Researcher: The surface this binder covers on its target, arsenate reductase (glutaredoxin), is a hydrophobic stretch of helix and a loop tyrosine, bordered by charged residues, mostly lysines.

The target is: MYQIYHNPQCKKSREGLKYLENKGLNFQIKKYLVDGISPEELKKIFVMLDKKPLEMVRKQESDFKNNYKGKSFSDDEWVSIISKNLKLLQRPIIVHGYKAVLANPPENLDDLIK

The starting 87-residue minibinder, our first baseline, is: SLKGLSKEERDAVLRKRYLDDLKDMRDYFVRYLKFQLGLSKEEAKKALDEVQGEVDKIIKEVGLNKAAALERTEKVYERVAAAVKAQ

Here is the predicted structure of the unmutated complex.
Amino acid sequence: MYQIYHNPQCKKSREGLKYLENKGLNFQIKKYLVDGISPEELKKIFVMLDKKPLEMVRKQESDFKNNYKGKSFSDDEWVSIISKNLKLLQRPIIVHGYKAVLANPPENLDDLIK
Amino acid sequence: SLKGLSKEERDAVLRKRYLDDLKDMRDYFVRYLKFQLGLSKEEAKKALDEVQGEVDKIIKEVGLNKAAALERTEKVYERVAAAVKAQ
Repeated sequence: MYQIYHNPQCKKSREGLKYLENKGLNFQIKKYLVDGISPEELKKIFVMLDKKPLEMVRKQESDFKNNYKGKSFSDDEWVSIISKNLKLLQRPIIVHGYKAVLANPPENLDDLIK
Repeated sequence: SLKGLSKEERDAVLRKRYLDDLKDMRDYFVRYLKFQLGLSKEEAKKALDEVQGEVDKIIKEVGLNKAAALERTEKVYERVAAAVKAQ
């Protein structure tokens, strides 16, 4: 079962979802801005992505520029910040088994398909 | 697909698929040991290599039972992670 962490209001997230739909795979949509993502779940997602939390921050967001740019935080602190401010999270993220990709560009999904 | 394959050919395809899933699991735990527990890549690989004999025994015991292979191997790697965390 594939899972896509999706923001319907984001064009890039919609493009990733459409690419996933066109593959004919079984998947669930996670509207993470509504449902939230716990710090524990984010830690697992970042491990699956093989990325540090800061690599998954949308640095062009005004919230990042205003409150976090130029400051140093540990990885655990970034996980907490992102969990509390999910607008900061890069999207869409597609998860299957023990692997995940940032599906921007959408073709990154192909790295999860065996 | 598996259509038209002999039993031996079908079993080989199924075994390869679950071995690929086990590799993905191992790669996840290497990253977990690095990212969450602060090990180097070499230290993380060494920690998992130390239990590879146990994983190999599981694979022999479960044959083509993918669910058992994944579940039992995950528990082995979780024990490694817990031991590293506890120091």

Modeller: Every structure and binding outcome here is computed, not measured. The binder engages mainly through helix 1, with Glu74 reaching in from helix 3.

Researcher: Should I worry about mutating Met25 and Tyr28, in helix 1, both to Trp?

Modeller: Yes, predicted binding is far worse. Both originally rest against target Tyr98, and Tyr28 also covers target Val47 and Met48. The mutant has no reliable placement, perhaps because two indole rings are too bulky.

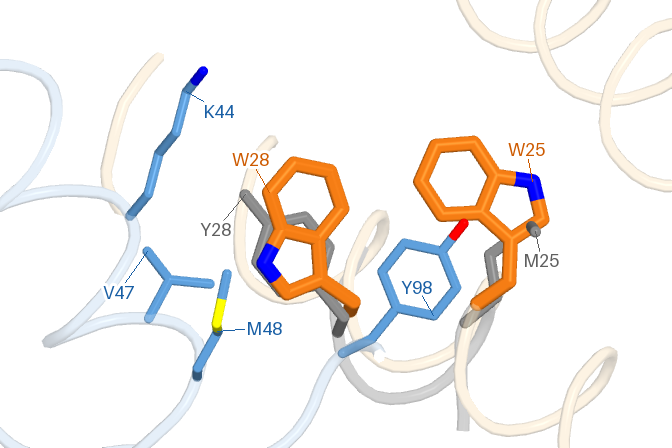
Met25 and Tyr28 to Trp, with old side chains gray, new ones orange, and target Val47, Met48 and Tyr98 blue. Here and below, any dashes link polar atoms that lie close in one sampled model; some don't hold up in repeat predictions, and the text doesn't count them.

Researcher: After Glu74 to Gln, how does the mutant compare with the baseline?

Modeller: It is predicted to bind comparably. The amide keeps the acid's hydrogen bond to target Tyr98, so the charge seems dispensable.

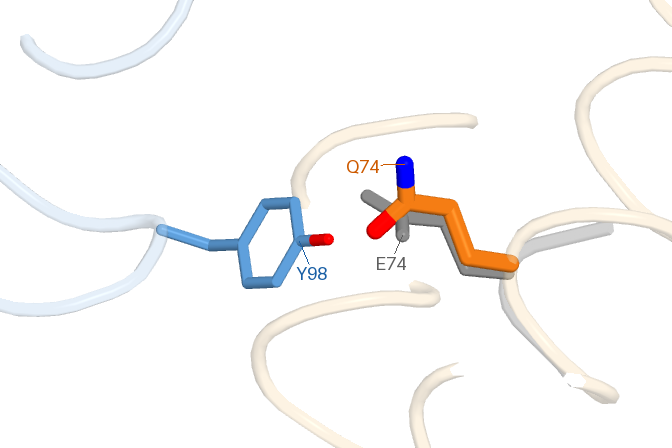
Glu74 to Gln beside target Tyr98.

Researcher: True or false: Asp24 to Gln with Tyr28 to Ile favors binding.

Modeller: False, modelled binding is much poorer. Asp24 normally touches target Lys99 and forms a salt bridge with target Lys114. Removing that charge and the Tyr28 ring leaves no trustworthy pose, and either loss could be responsible.

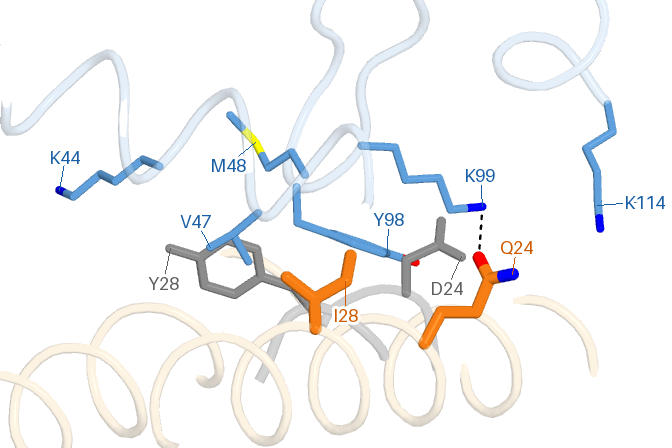
Asp24 to Gln and Tyr28 to Ile near target Val47, Tyr98, Lys99 and Lys114.

Researcher: How do Asp21 to Gln and Arg31 to Phe together alter the interaction?

Modeller: Its predicted strength hardly changes. Position 21 loses a salt bridge to target Lys114. Arg31 hydrogen-bonds to the target backbone at Val47 and Tyr98 and leans on target Asp50, whereas Phe31, in a different pose, meets target Lys44, Val47, Met48 and Tyr98. New packing may offset the lost polar contacts.

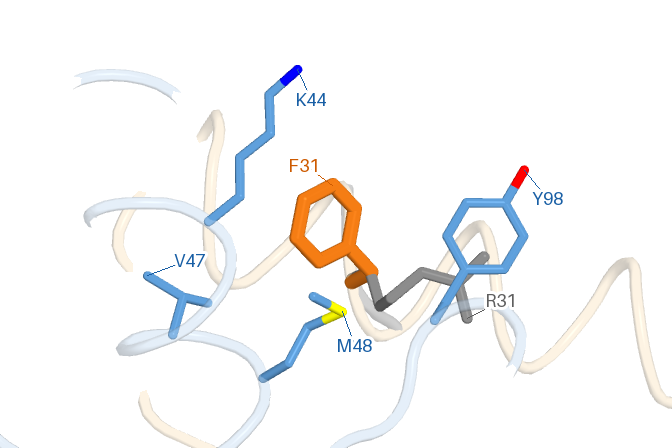
Arg31 to Phe near target Lys44, Val47, Met48 and Tyr98, with the old binder overlaid on the new pose.

Researcher: Would Asp21 to Val with Glu74 to Ala improve on the baseline?

Modeller: No, the prediction is a sideways move. Both new residues only graze target Tyr98, so the former salt bridge and hydrogen bond appear expendable here.

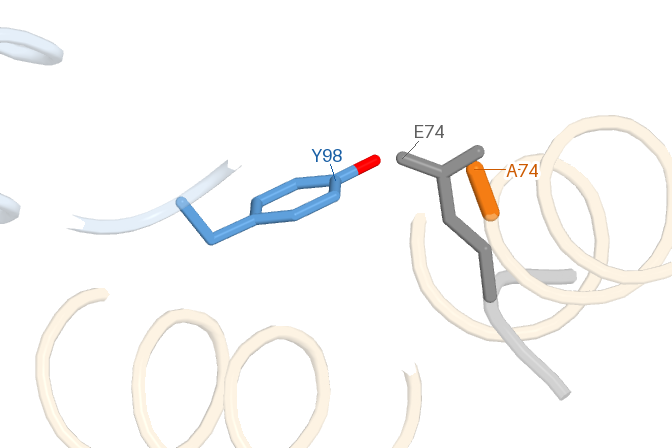
Glu74 to Ala beside target Tyr98.

Researcher: Is Met25 to Trp with Tyr28 to Met cause for concern?

Modeller: Yes, expected binding falls sharply. Packing on target Val47, Met48 and Tyr98 gives way to an uncertain placement. Flexible methionine may be a poor substitute for a flat ring, though Trp25 could also contribute.

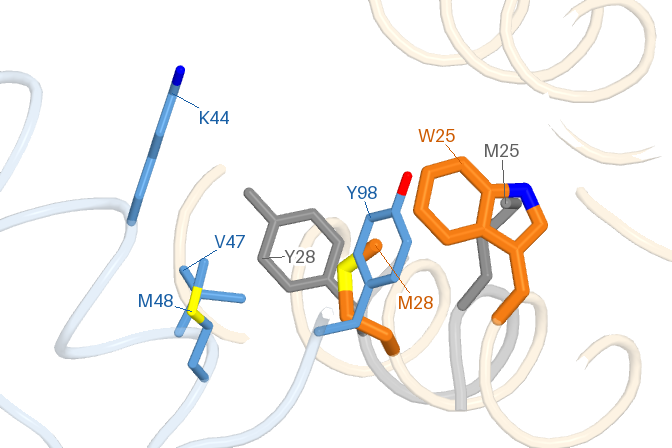
Met25 to Trp and Tyr28 to Met, overlaid on the earlier pose, near target Val47, Met48 and Tyr98.

Researcher: How does the binder compare following Gln36 to Glu, further along helix 1?

Modeller: Predicted binding is about equal. Simple contact with target Lys43 becomes a salt bridge, but the new acid also lies near target Asp76, where repulsion may cancel the gain.

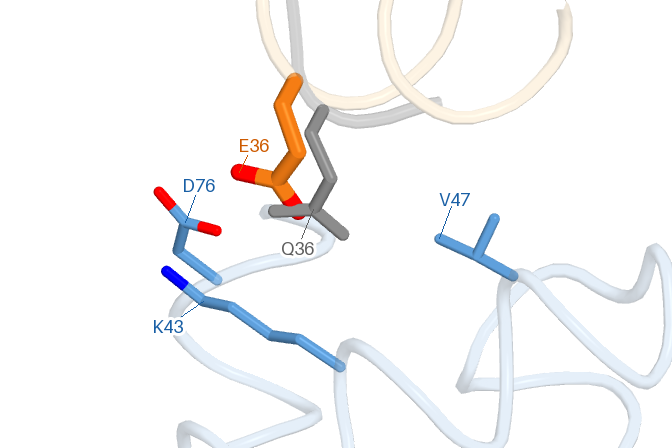
Gln36 to Glu with target Lys43, Val47 and Asp76.

Researcher: True or false: Phe29 to Tyr with Arg31 to Asp helps binding.

Modeller: False, it is predicted to hurt greatly. Either ring at 29 merely brushes target Tyr98. Asp31 loses arginine's backbone hydrogen bonds and scarcely reaches target Val47, while binder Phe35 leaves target Lys52. An acid plausibly sits badly near target Asp50.

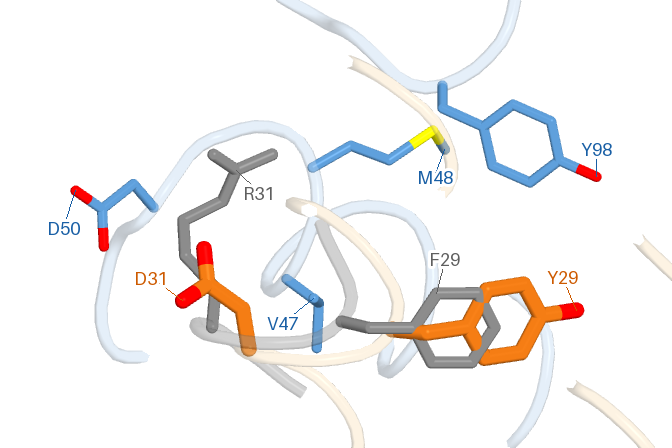
Phe29 to Tyr and Arg31 to Asp near target Val47, Asp50 and Tyr98.

Researcher: What does Asp24 to Pro with Phe35 to Leu do to the interaction?

Modeller: Computed binding stays about level. Pro24 gives up target Lys99 and Lys114 for a glancing touch on target Tyr98, and position 35 shifts from target Lys52 to Asp50. Proline usually strains a helix, and the contacts don't explain this tolerance.

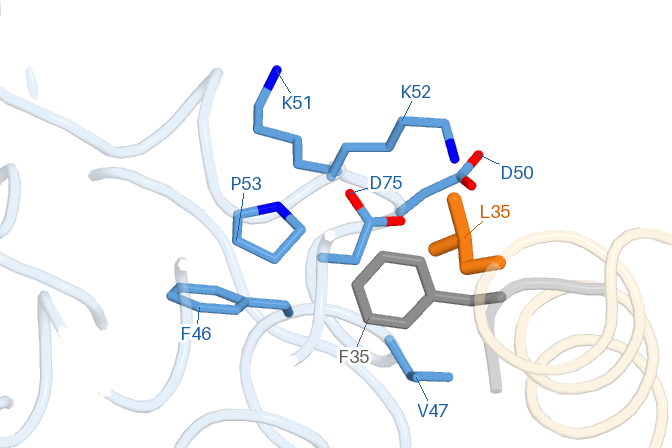
Phe35 to Leu near target Val47, Asp50 and Lys52.

Researcher: Would switching to Met25 to Trp with Glu74 to Phe be an improvement?

Modeller: No, a predicted setback. Trp25 keeps methionine's contact with target Tyr98, but Phe74 loses the hydrogen bond and finds no lasting partner. Binder Lys34 gains a salt bridge to target Asp50. The drop is milder than when Trp25 accompanies a Tyr28 mutation, suggesting that Tyr28 matters.

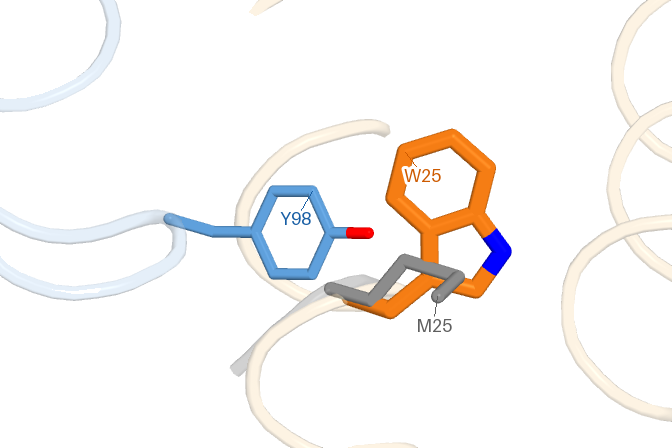
Met25 to Trp beside target Tyr98.

Researcher: Should I worry about Arg31 to Asn?

Modeller: No, it is predicted to enhance binding, and this mutant becomes the baseline. Asn31 drops the bond to target Tyr98 but keeps the backbone hydrogen bond to target Val47, nestling against that residue and target Asp50. A short, neutral donor seems to fit more snugly than long, flexible arginine.

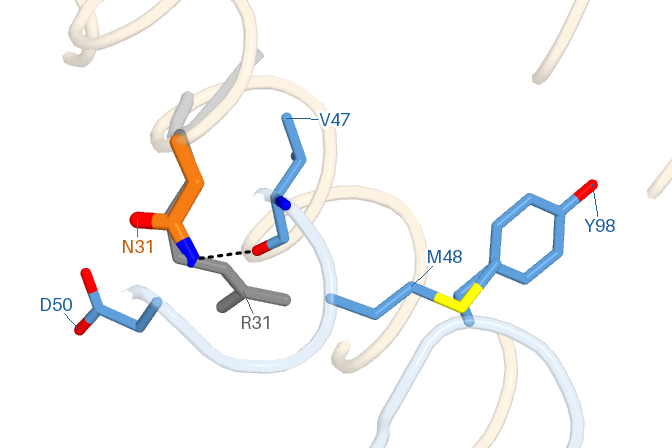
Arg31 to Asn with target Val47, Asp50 and Tyr98.

Researcher: Following Asp24 to Ala, how does binding compare with that new baseline?

Modeller: It is far weaker in the prediction. Ala24 still touches target Lys99, but both it and binder Asp21 lose their salt bridges to target Lys114. Asp24 may anchor this end of the interface, although the earlier Pro24 mutant suggests that the need depends on the surrounding sequence.

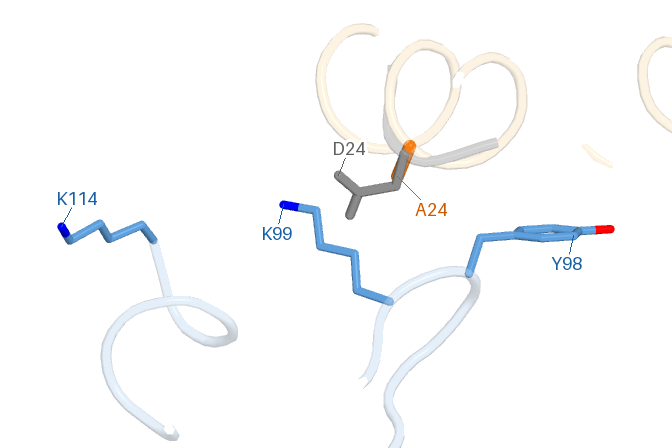
Asp24 to Ala with target Tyr98, Lys99 and Lys114.

Researcher: True or false: Tyr18 to Met with Glu74 to Asp favors binding.

Modeller: True, as modelled, and both join the baseline. Position 18, in helix 1, has no persistent target contact either way. Asp74 retains the hydrogen bond to target Tyr98 but sheds the packing Glu74 has there in the Asn31 design. These contacts don't explain the gain, and neither mutation can be credited alone.

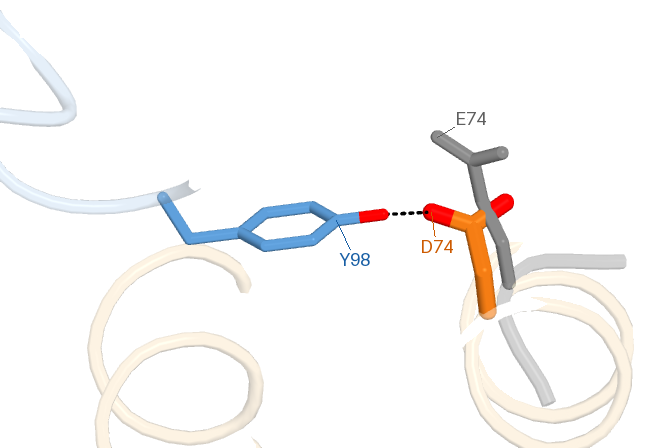
Glu74 to Asp beside target Tyr98.

Researcher: How does Phe35 to Leu with Leu70 to Met alter the interaction?

Modeller: It strengthens the predicted interaction, and both are carried forward. Leu35 keeps target Val47 and Asp50 while releasing target Lys51 and Lys52. In helix 3, Met70 settles against target Tyr98, where Leu70 has no stable contact, and binder Tyr32 and Gln36 gain contact with target Val47. Fuller hydrophobic coverage may be the reason, though the two mutations' shares are unresolved.

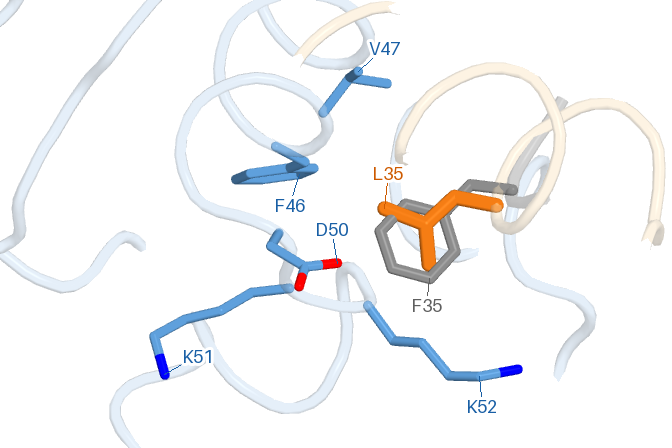
Phe35 to Leu with target Val47, Asp50, Lys51 and Lys52.

Researcher: Would Met25 to Phe with Tyr28 to Val give us a better binder?

Modeller: No, predicted binding worsens. Phe25 still meets target Tyr98, and Val28 still meets target Lys44, Val47, Met48 and Tyr98, but the binder sits differently. It may have to shift for little valine to reach the surface that tyrosine covers.

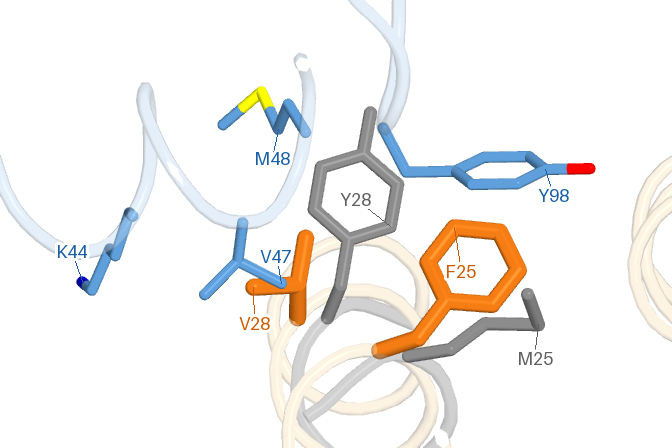
Met25 to Phe and Tyr28 to Val near target Val47, Met48 and Tyr98, with the old binder overlaid on the new pose.

Researcher: Should mutating both Asn31 and Leu35 to Ile concern me?

Modeller: Yes, computed binding is much worse. Ile31 still lies against target Val47 and Asp50, but its side chain cannot hydrogen-bond. Ile35 keeps only target Asp50. Binder Asp20 also loses its backbone hydrogen bond and packing with target Lys114, and binder Lys34 its bridge to target Asp50. Branching close to the helix backbone may unsettle the wider fit.

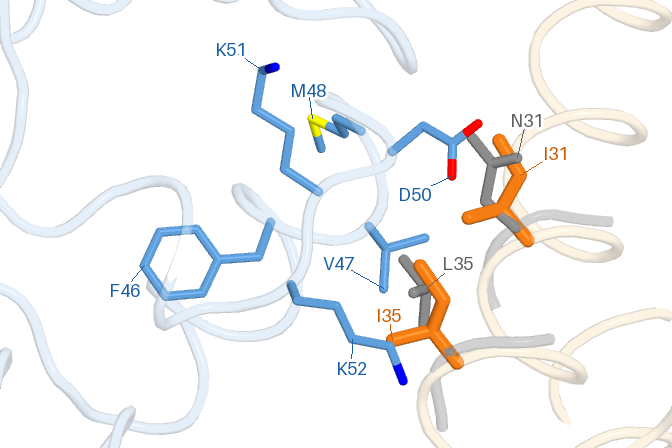
Asn31 and Leu35 to Ile near target Val47, Asp50 and Lys52.

Researcher: Which design is best overall?

Modeller: The one combining Tyr18 to Met, Arg31 to Asn, Phe35 to Leu, Leu70 to Met and Glu74 to Asp. It is predicted to bind far better than the start, with a confidently modelled interface.

Its sequence is: SLKGLSKEERDAVLRKRMLDDLKDMRDYFVNYLKLQLGLSKEEAKKALDEVQGEVDKIIKEVGLNKAAAMERTDKVYERVAAAVKAQ

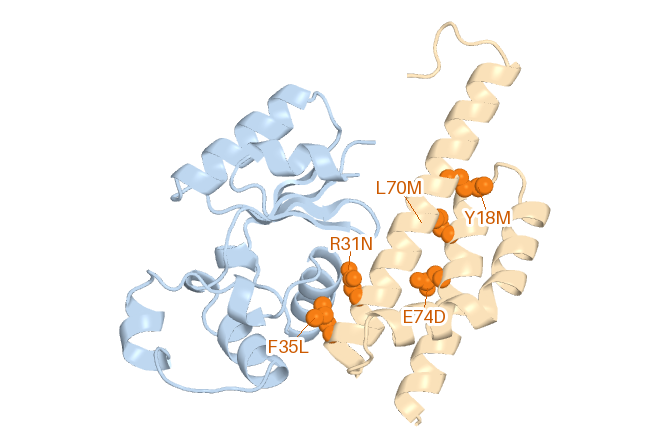
The final complex, with the target pale blue, the binder pale orange and side chains that differ from the start as orange spheres.

Researcher: What does this target want from a binder?

Modeller: The predictions favor hydrophobic cover over target Val47, Met48 and Tyr98, supplied by binder Tyr28 with Met25, Tyr32, Leu35 and Met70 around it. They favor a compact, neutral donor at binder position 31 for the target backbone, and Asp24 facing target Lys114. At the edges, binder Asp21 and Lys34 pair with target Lys114 and Asp50 respectively, while binder positions 21, 36 and 74 tolerate some change.

They argue against Ala24 alongside Asn31. On the less direct evidence of paired mutations, they also discourage replacing binder Tyr28, putting large aromatics at 25 or an acid at 31, and using isoleucine at both 31 and 35.